User: The target is a MarR family DNA-binding transcriptional regulator from Actinomycetes: MHTSSEGGPALFRLVRHWARQWGPDVVERFGEDSPPSWTVPNLFVIQAVDGTAGAEVTVADVARQLGIDRSVASRMVTEAARAGFVERSTSTRDARRAVLTLTDPAKEFLDAVRAHQRQAFEGLVGHWAEEDRERFAGYLGRLADEVLG

The starting minibinder is: SDEDNEALLRQIEKGIARIKRVRELLERLVKKNPGDEELREDLEFVREQEKKLKRKAEEAKRSGSTQKYLYALISAVPLRQYAALIEYLFEAQ

Predicted starting complex, target first:
């Protein structure tokens, strides 16, 4: 039986473990069997746009999300736009700023990613009692909303 | 363009340098803690990822292909996040 004092250490052990398991998998998994336009660089742009809170998402936000220089982020956004995943428009607040939105194909890509994530969660806790799975999923969602929301 | 590829290369090289620094930190930690299996797993992981990133960077330079530079760069993104985690956990220790 685990106490609340064990939650932090358990969380950080899981984050460390999964950083080793899933980081390389993302890069390598999308190389062989994906549609040609579903490249790893395009996925990272899509996720950066999707993960940015706020009314208007810019290239600076993508650069910040990915931890890369703005000029590099601009190049990646141009490629994602060419592939049909991102649209540029003009900010309603500043006509000199480009605003990024996801296209329907990008949303379909994200849906496939989310489906994979749901299957991964089922693989982790599918053998738990149903009440425990639902409670845990609820607590995770609550924490995600509070930290990321 | 050649200017764009040089900017990509500089970003990739920053990632390689950071991973090298983390590998060196982990080598010291493993020496200090020889029974810690998880530290050995971290070290083996970082060594392998450092080699892979260097190979991708060399392939990109040889080809001049912007797509290969982009693949090398994006491979560094999760490694940068991993490096930050290791630094956070062990830097002051």
């Amino acid at each position: 039986m685990h106490t609340s004092s064990e939650g932090g250490p358990a969380l950080f052990r899981l984050v460390r473990h999964w950083a080793r398991q899933w980081g390389p998998d993302v890069v390598e998994r999308f190389g062989e069997d994906s549609p040609p336009s579903w490249t790893v660089p395009n996925l990272f742009v899509i996720q950066a746009v999707d993960g940015t809170a706020g009314a208007e998402v810019t290239v600076a936000d993508v650069a910040r999300q990915l931890g890369i220089d703005r000029s590099v982020a601009s190049r990646m956004v141009t490629e994602a736009a060419r592939a049909g995943f991102v649209e540029r428009s003009t900010s309603t607040r500043d006509a000199r700023r480009a605003v990024l939105t996801l296209t329907d194909p990008a949303k379909e890509f994200l849906d496939a990613v989310r489906a994979h994530q749901r299957q991964a969660f089922e693989g982790l806790v599918g053998h738990w009692a149903e009440e425990d799975r639902e409670r845990f999923a609820g607590y995770l969602g609550r924490l995600a909303d509070e930290v990321l929301g | 363009s050649d200017e764009d590829n040089e900017a990509l290369l500089r970003q990739i090289e920053k990632g390689i340098a950071r991973i090298k620094r983390v590998r060196e930190l982990l080598e010291r930690l493993v020496k200090k803690n020889p029974g810690d299996e998880e530290l050995r797993e971290d070290l083996e992981f970082v060594r392998e990822q450092e080699k892979k990133l260097k190979r991708k960077a060399e392939e990109a330079k040889r080809s001049g292909s912007t797509q290969k530079y982009l693949y090398a760069l994006i491979s560094a993104v999760p490694l940068r996040q991993y490096a930050a985690l290791i630094e956070y956990l062990f830097e002051a220790q």

Where do they meet?

Advisor: All structures and binding effects here are inferred by computation, not measured. Binder helix 1 lies against target I68, D69, V72 and R75. Helix 2 faces target R16 and R20 with its acidic E38, E41 and D42. Helix 3 covers a largely nonpolar target surface including V40, P41, F44 and M76, and extends to target F12. This minibinder is our first working design.

User: Determine whether Q11->E retains, exceeds or falls short of its binding.

Advisor: It retains the predicted binding. In helix 1, Q11 touches target I68 and hydrogen-bonds to the backbone of target D69. Glutamate keeps both and adds packing on target D69 and V72, but its negative charge near that aspartate may cancel any gain. Ties leave the working design unchanged.

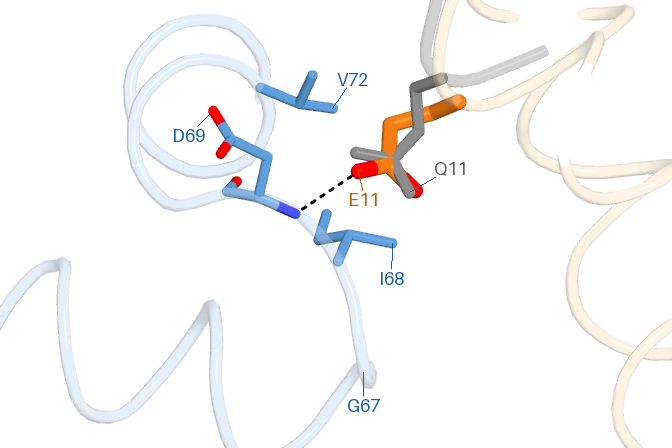
Q11->E is shown with the old side chain gray, the new one orange, and target G67, I68, D69 and V72 blue. Dashes in these pictures mark polar contacts in a single prediction; the text goes by what most predictions agree on, which may be fewer bonds.

User: What happens to binding if we go with L70->F?

Advisor: It is roughly unchanged in the prediction. L70, in helix 3, only grazes target P41, M76 and E79. Phenylalanine rests against these and target R75, yet the fuller contact brings no clear benefit, so leucine stays.

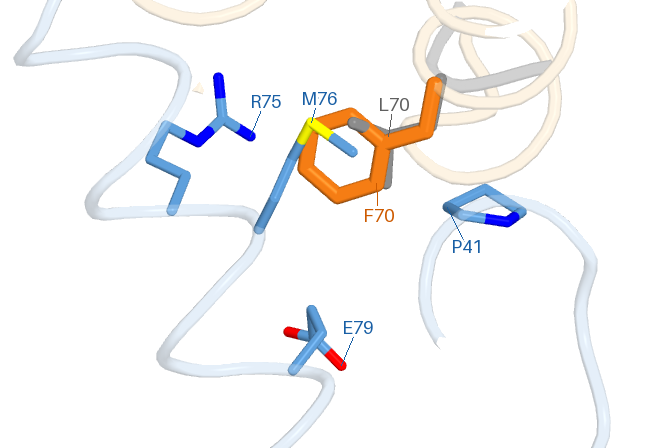
L70->F is shown with target P41, R75, M76 and E79.

User: Is it correct to say that Y71->Q with R80->T outperforms the working design?

Advisor: No, predicted performance is on par. These helix 3 edits remove the contacts of Y71 with target V40 and P41 and of R80 with target G67. Binder F45 also leaves target P24, and binder I74 leaves target M76. Those contacts seem dispensable here, but neither edit is kept.

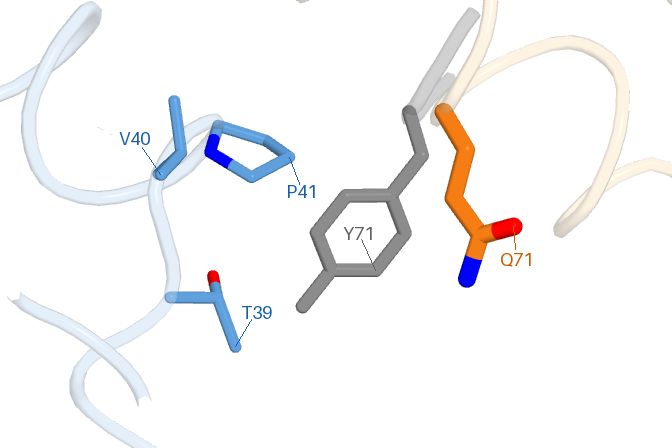
Y71->Q is shown with target T39, V40 and P41.

User: Does I86->Q retain, exceed or fall short of the working design's binding?

Advisor: It is predicted to fall short. I86, in helix 3, has no stable contact with the target, and the variant cannot be placed reliably, so contacts don't explain the loss. The edit is dropped.

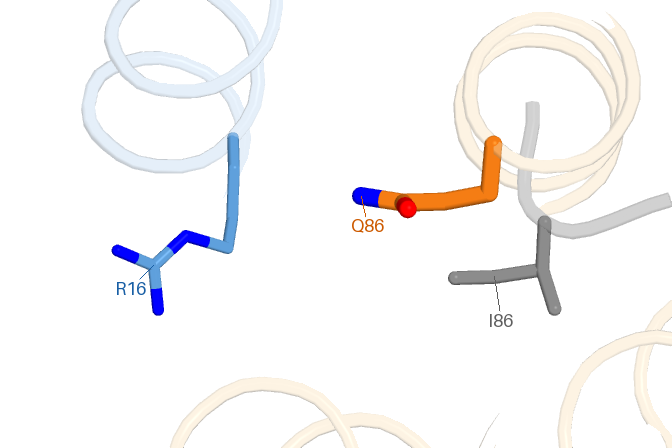
I86->Q is shown with target R16.

User: What happens if we go with L70->I?

Advisor: Predicted binding hardly moves. Isoleucine turns leucine's glancing contacts into packing on target R75 and M76. Meanwhile, binder Q11 loses its hydrogen bond to the target D69 backbone, and binder I74 loses target V40. The changes may offset each other, and L70 stays.

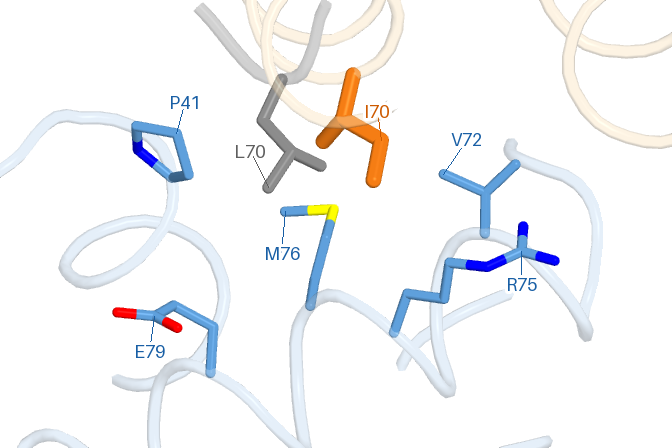
L70->I is shown with target P41, V72, R75, M76 and E79.

User: Would D42->P with I74->L outperform the working design?

Advisor: No, it is predicted to underperform and is set aside. D42 forms salt bridges with target R16 and R20, while I74 sits among target V40, P41, F44 and M76. The variant's placement is uncertain. Proline removes the charge and could disrupt helix 2, but either edit may be responsible.

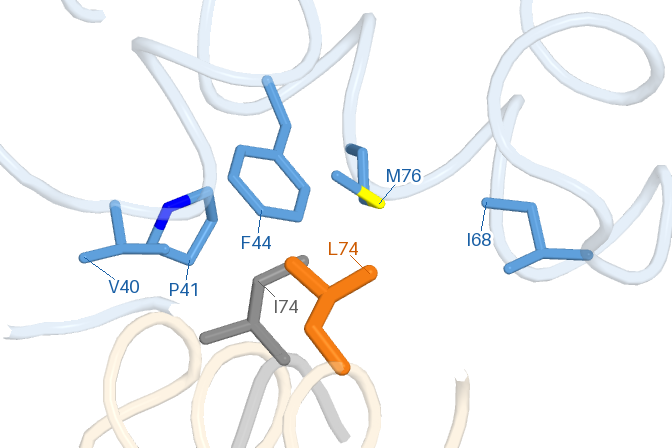
I74->L is shown with target V40, P41, F44, I68 and M76.

User: Determine how L73->F with F90->M compares with the working design.

Advisor: It falls short in predicted binding. In helix 3, phenylalanine keeps L73's contact with target V72 and adds target I68, but methionine gives up F90's packing on target R16. Binder Q11 also loses its hydrogen bond, and binder R80 leaves target G67. The losses may outweigh the gain, and neither edit is kept.

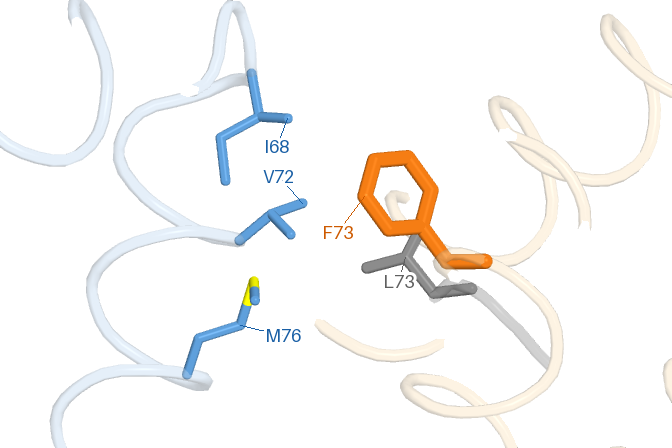
L73->F is shown with target I68, V72 and M76.

User: What happens with I74->L and F90->K together?

Advisor: Modelled binding gets weaker, so both are discarded. No dependable bound arrangement emerges. Leucine reshapes the side chain facing target V40, P41, F44 and M76, and lysine puts a positive charge where F90 meets target R16. Poor fit and repulsion are both plausible.

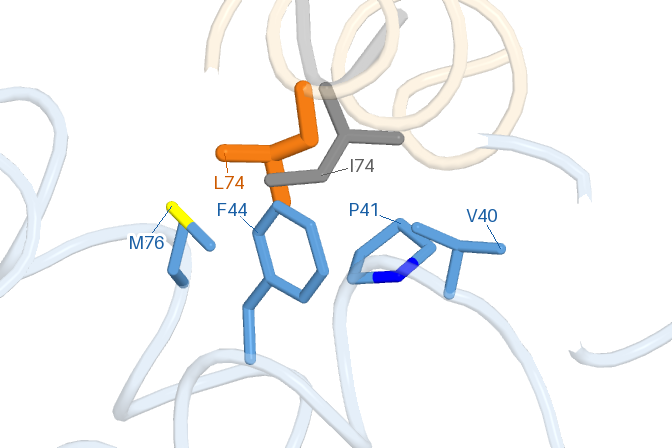
I74->L is shown with target V40, P41, F44 and M76.

User: Is it correct that L73->M with S75->A beats the working design?

Advisor: No, they are computed to be on par. Binder position 73 trades target V72 for I68, while position 75 still just brushes target V27. Elsewhere, new contacts with target P36, W38 and D69 accompany lost ones with target V40 and G67. It looks like an even exchange, and the working design stands.

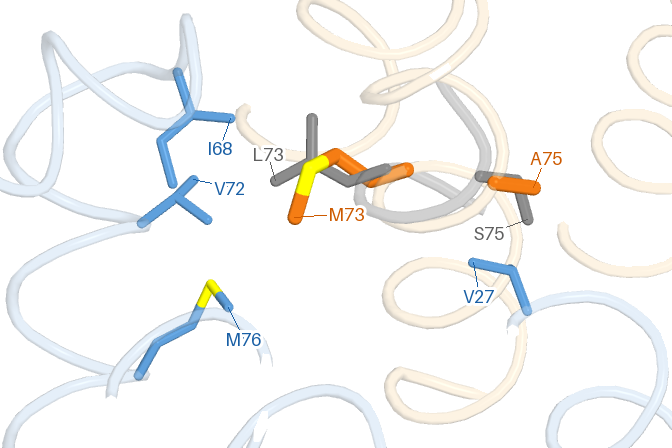
L73->M and S75->A are shown with target V27, I68, V72 and M76.

User: Does F45->W retain, exceed or fall short of the current binding?

Advisor: It is expected to retain it. At this helix 2 position, both aromatic side chains lie against target R20 and P24. The larger ring system finds no new partner, and F45 stays.

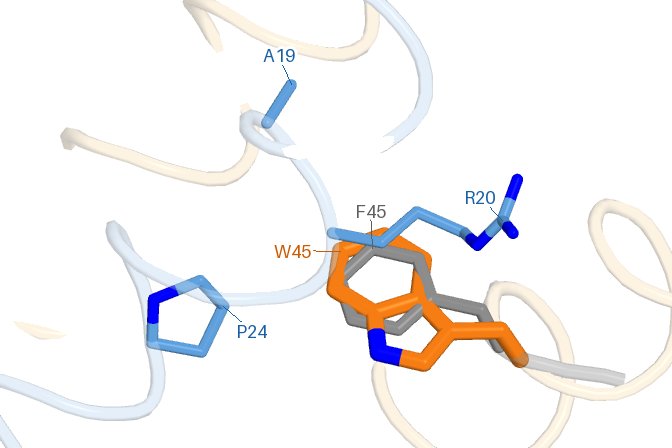
F45->W is shown with target A19, R20 and P24.

User: What happens if we pair D42->S with I74->F?

Advisor: Predicted binding gets much weaker, and the pair is rejected. The new contacts are uncertain, but serine cannot replace D42's salt bridges to target R16 and R20, and phenylalanine may crowd the patch around target F44 where I74 sits. Their effects cannot be separated.

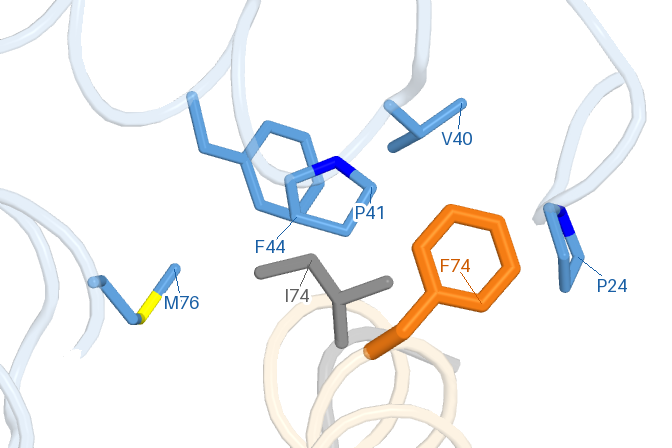
I74->F is shown with target P24, V40, P41, F44 and M76.

User: Does S1->Q with F45->L outperform the working design?

Advisor: No, it underperforms in the prediction and is dropped. S1, at the binder's tip, makes no lasting target contact, whereas F45 covers target R20 and P24. Losing that aromatic face could matter, though paired edits and an unreliable placement leave the cause open.

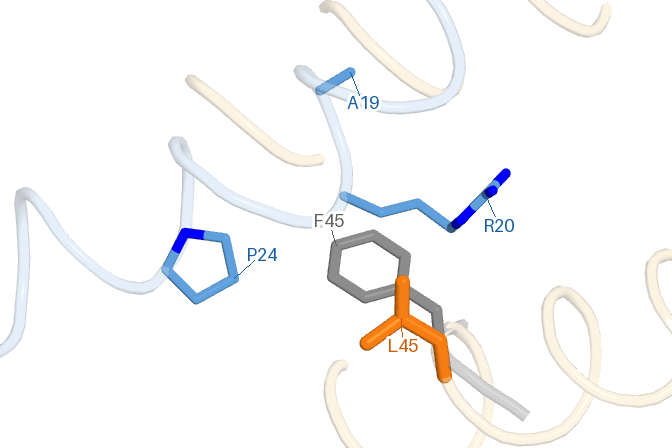
F45->L is shown with target A19, R20 and P24, with the variant overlaid on the working design's pose.

User: Determine whether L8->A retains, exceeds or falls short of the current binding.

Advisor: Its computed binding falls short, so L8 stays. Leucine reaches from helix 1 to target V72, and alanine does not. Binder Q11 switches its hydrogen bond away from target D69's backbone to its side chain, and binder F45 and R80 lose target P24 and G67, respectively. Leucine's nonpolar reach probably helps seat the binder.

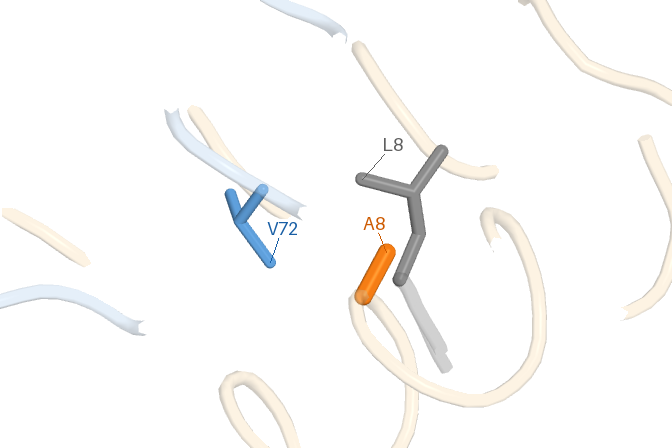
L8->A is shown with target V72.

User: What happens to binding with E38->H and Y71->G?

Advisor: It is predicted to weaken, and neither edit is kept. The variant has no trustworthy placement. Histidine removes the acid that pairs with target R16, while glycine removes the ring lying on target V40 and P41 and may loosen helix 3. Either could contribute.

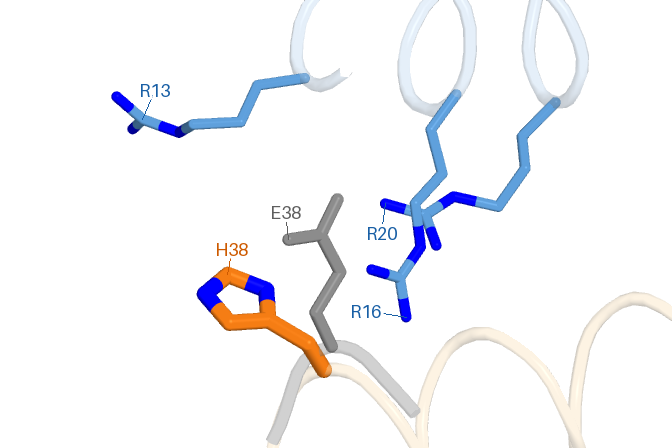
E38->H is shown with target R13, R16 and R20.

User: Is it correct to say that I74->A outperforms the working design?

Advisor: Yes, by a large predicted margin, and it becomes the working design. Alanine still touches target V40, P41 and F44 but gives up target M76. Binder L73 now takes up that methionine, while binder L70 gains target E79 and binder L85 gains target F12. A smaller side chain may let helix 3 settle better along its length. That would fit the losses in designs with leucine or phenylalanine here, although those carry other edits too.

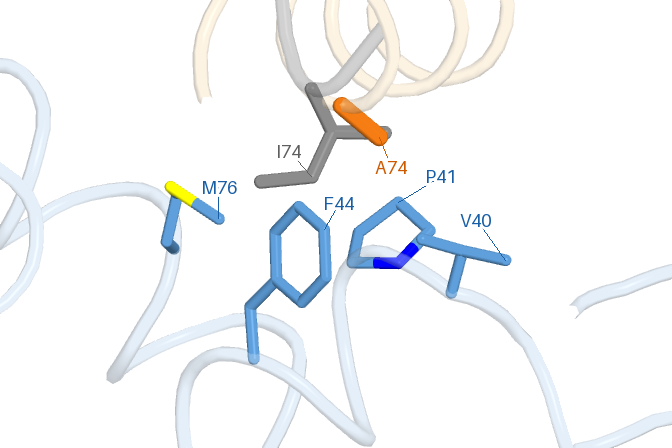
I74->A is shown with target V40, P41, F44 and M76.

User: Does adding D4->E and E38->D retain, exceed or fall short of this new working design's binding?

Advisor: It retains the predicted binding. In helix 1, the longer E4 keeps the salt bridge to target R75 and adds packing there. E38 pairs with target R13 and R16 in the working design, but the shorter aspartate keeps only the former. Binder L85 also loses target R16. Preserving both charges may explain the tie, and neither edit is carried forward.

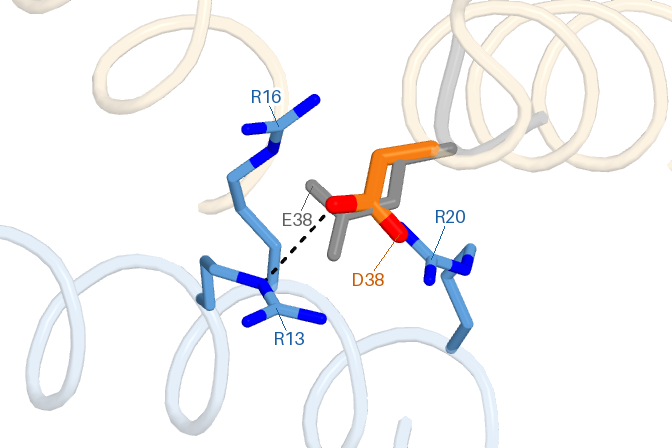
E38->D is shown with target R13, R16 and R20.

User: What happens if we go with E41->L and V77->I?

Advisor: Predicted binding improves, making this the working design. In helix 2, L41 replaces a salt bridge to target R20 with packing against it, and binder E38 shifts its pairing from target R13 and R16 to R20. In helix 3, I77 keeps valine's contact with target F44 and also reaches target I68 and M76, plausibly filling nonpolar space. Binder L8 gains target R75 and binder P78 gains target P24, while binder L85 loses target R16. Neither edit can take the credit alone.

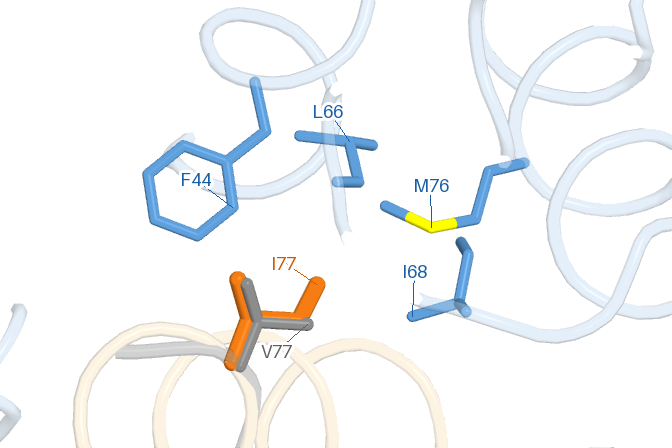
V77->I is shown with target F44, L66, I68 and M76.

User: Does Q11->R with D42->W outperform that design?

Advisor: No, it is predicted to underperform by a wide margin and is discarded. R11 loses glutamine's packing and hydrogen bond, merely skimming target D69 and V72. W42 lies against target A19 and R20 but forfeits the salt bridges to target R16 and R20. Binder K14 loses its salt bridge to target D69, and binder Y82 and L85 lose target R20 and F12, respectively. Bulk seems a poor substitute for these polar contacts, though each edit's share is unknown.

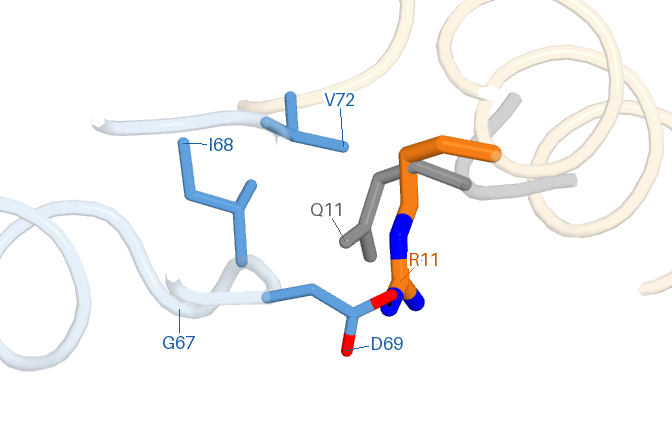
Q11->R is shown with target G67, I68, D69 and V72.

User: Which design is best overall?

Advisor: The one carrying E41->L, I74->A and V77->I, which is predicted to bind far better than the start: SDEDNEALLRQIEKGIARIKRVRELLERLVKKNPGDEELRLDLEFVREQEKKLKRKAEEAKRSGSTQKYLYALASAIPLRQYAALIEYLFEAQ

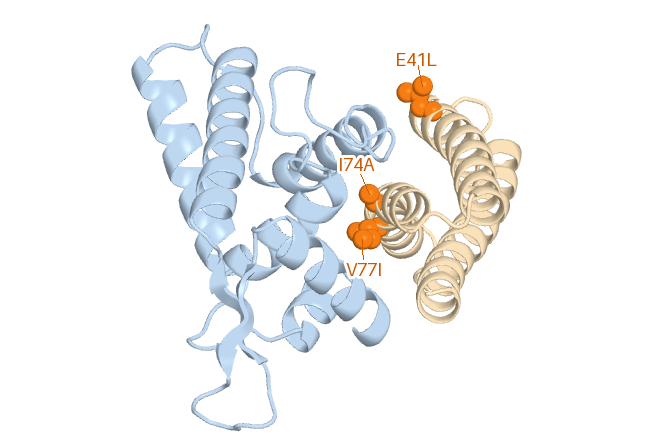
The final complex is shown with the target pale blue, the binder pale orange, and side chains that differ from the start as orange spheres.

User: What does this target want from a binder?

Advisor: The predictions favor a closely fitting nonpolar face on helix 3. The clearest preference is for small alanine at binder position 74, against target V40 and P41. Isoleucine at 77, reaching target F44, I68 and M76, is favored jointly with leucine at 41 against target R20.

Around that core, they favor keeping binder L8 on target V72 and, less certainly, an acid at 42 for target R16 and R20, an aromatic ring at 45, F90 on target R16, and a hydrogen-bonding residue such as Q11 by target D69. Binder I86 is worth keeping over glutamine, for reasons the contacts leave unclear.

Extra bulk at binder 70 or 45 brings no predicted gain. The predictions argue against alanine at 8 and, on the evidence of paired edits, against bulky residues at 74 or removing the charge at 42.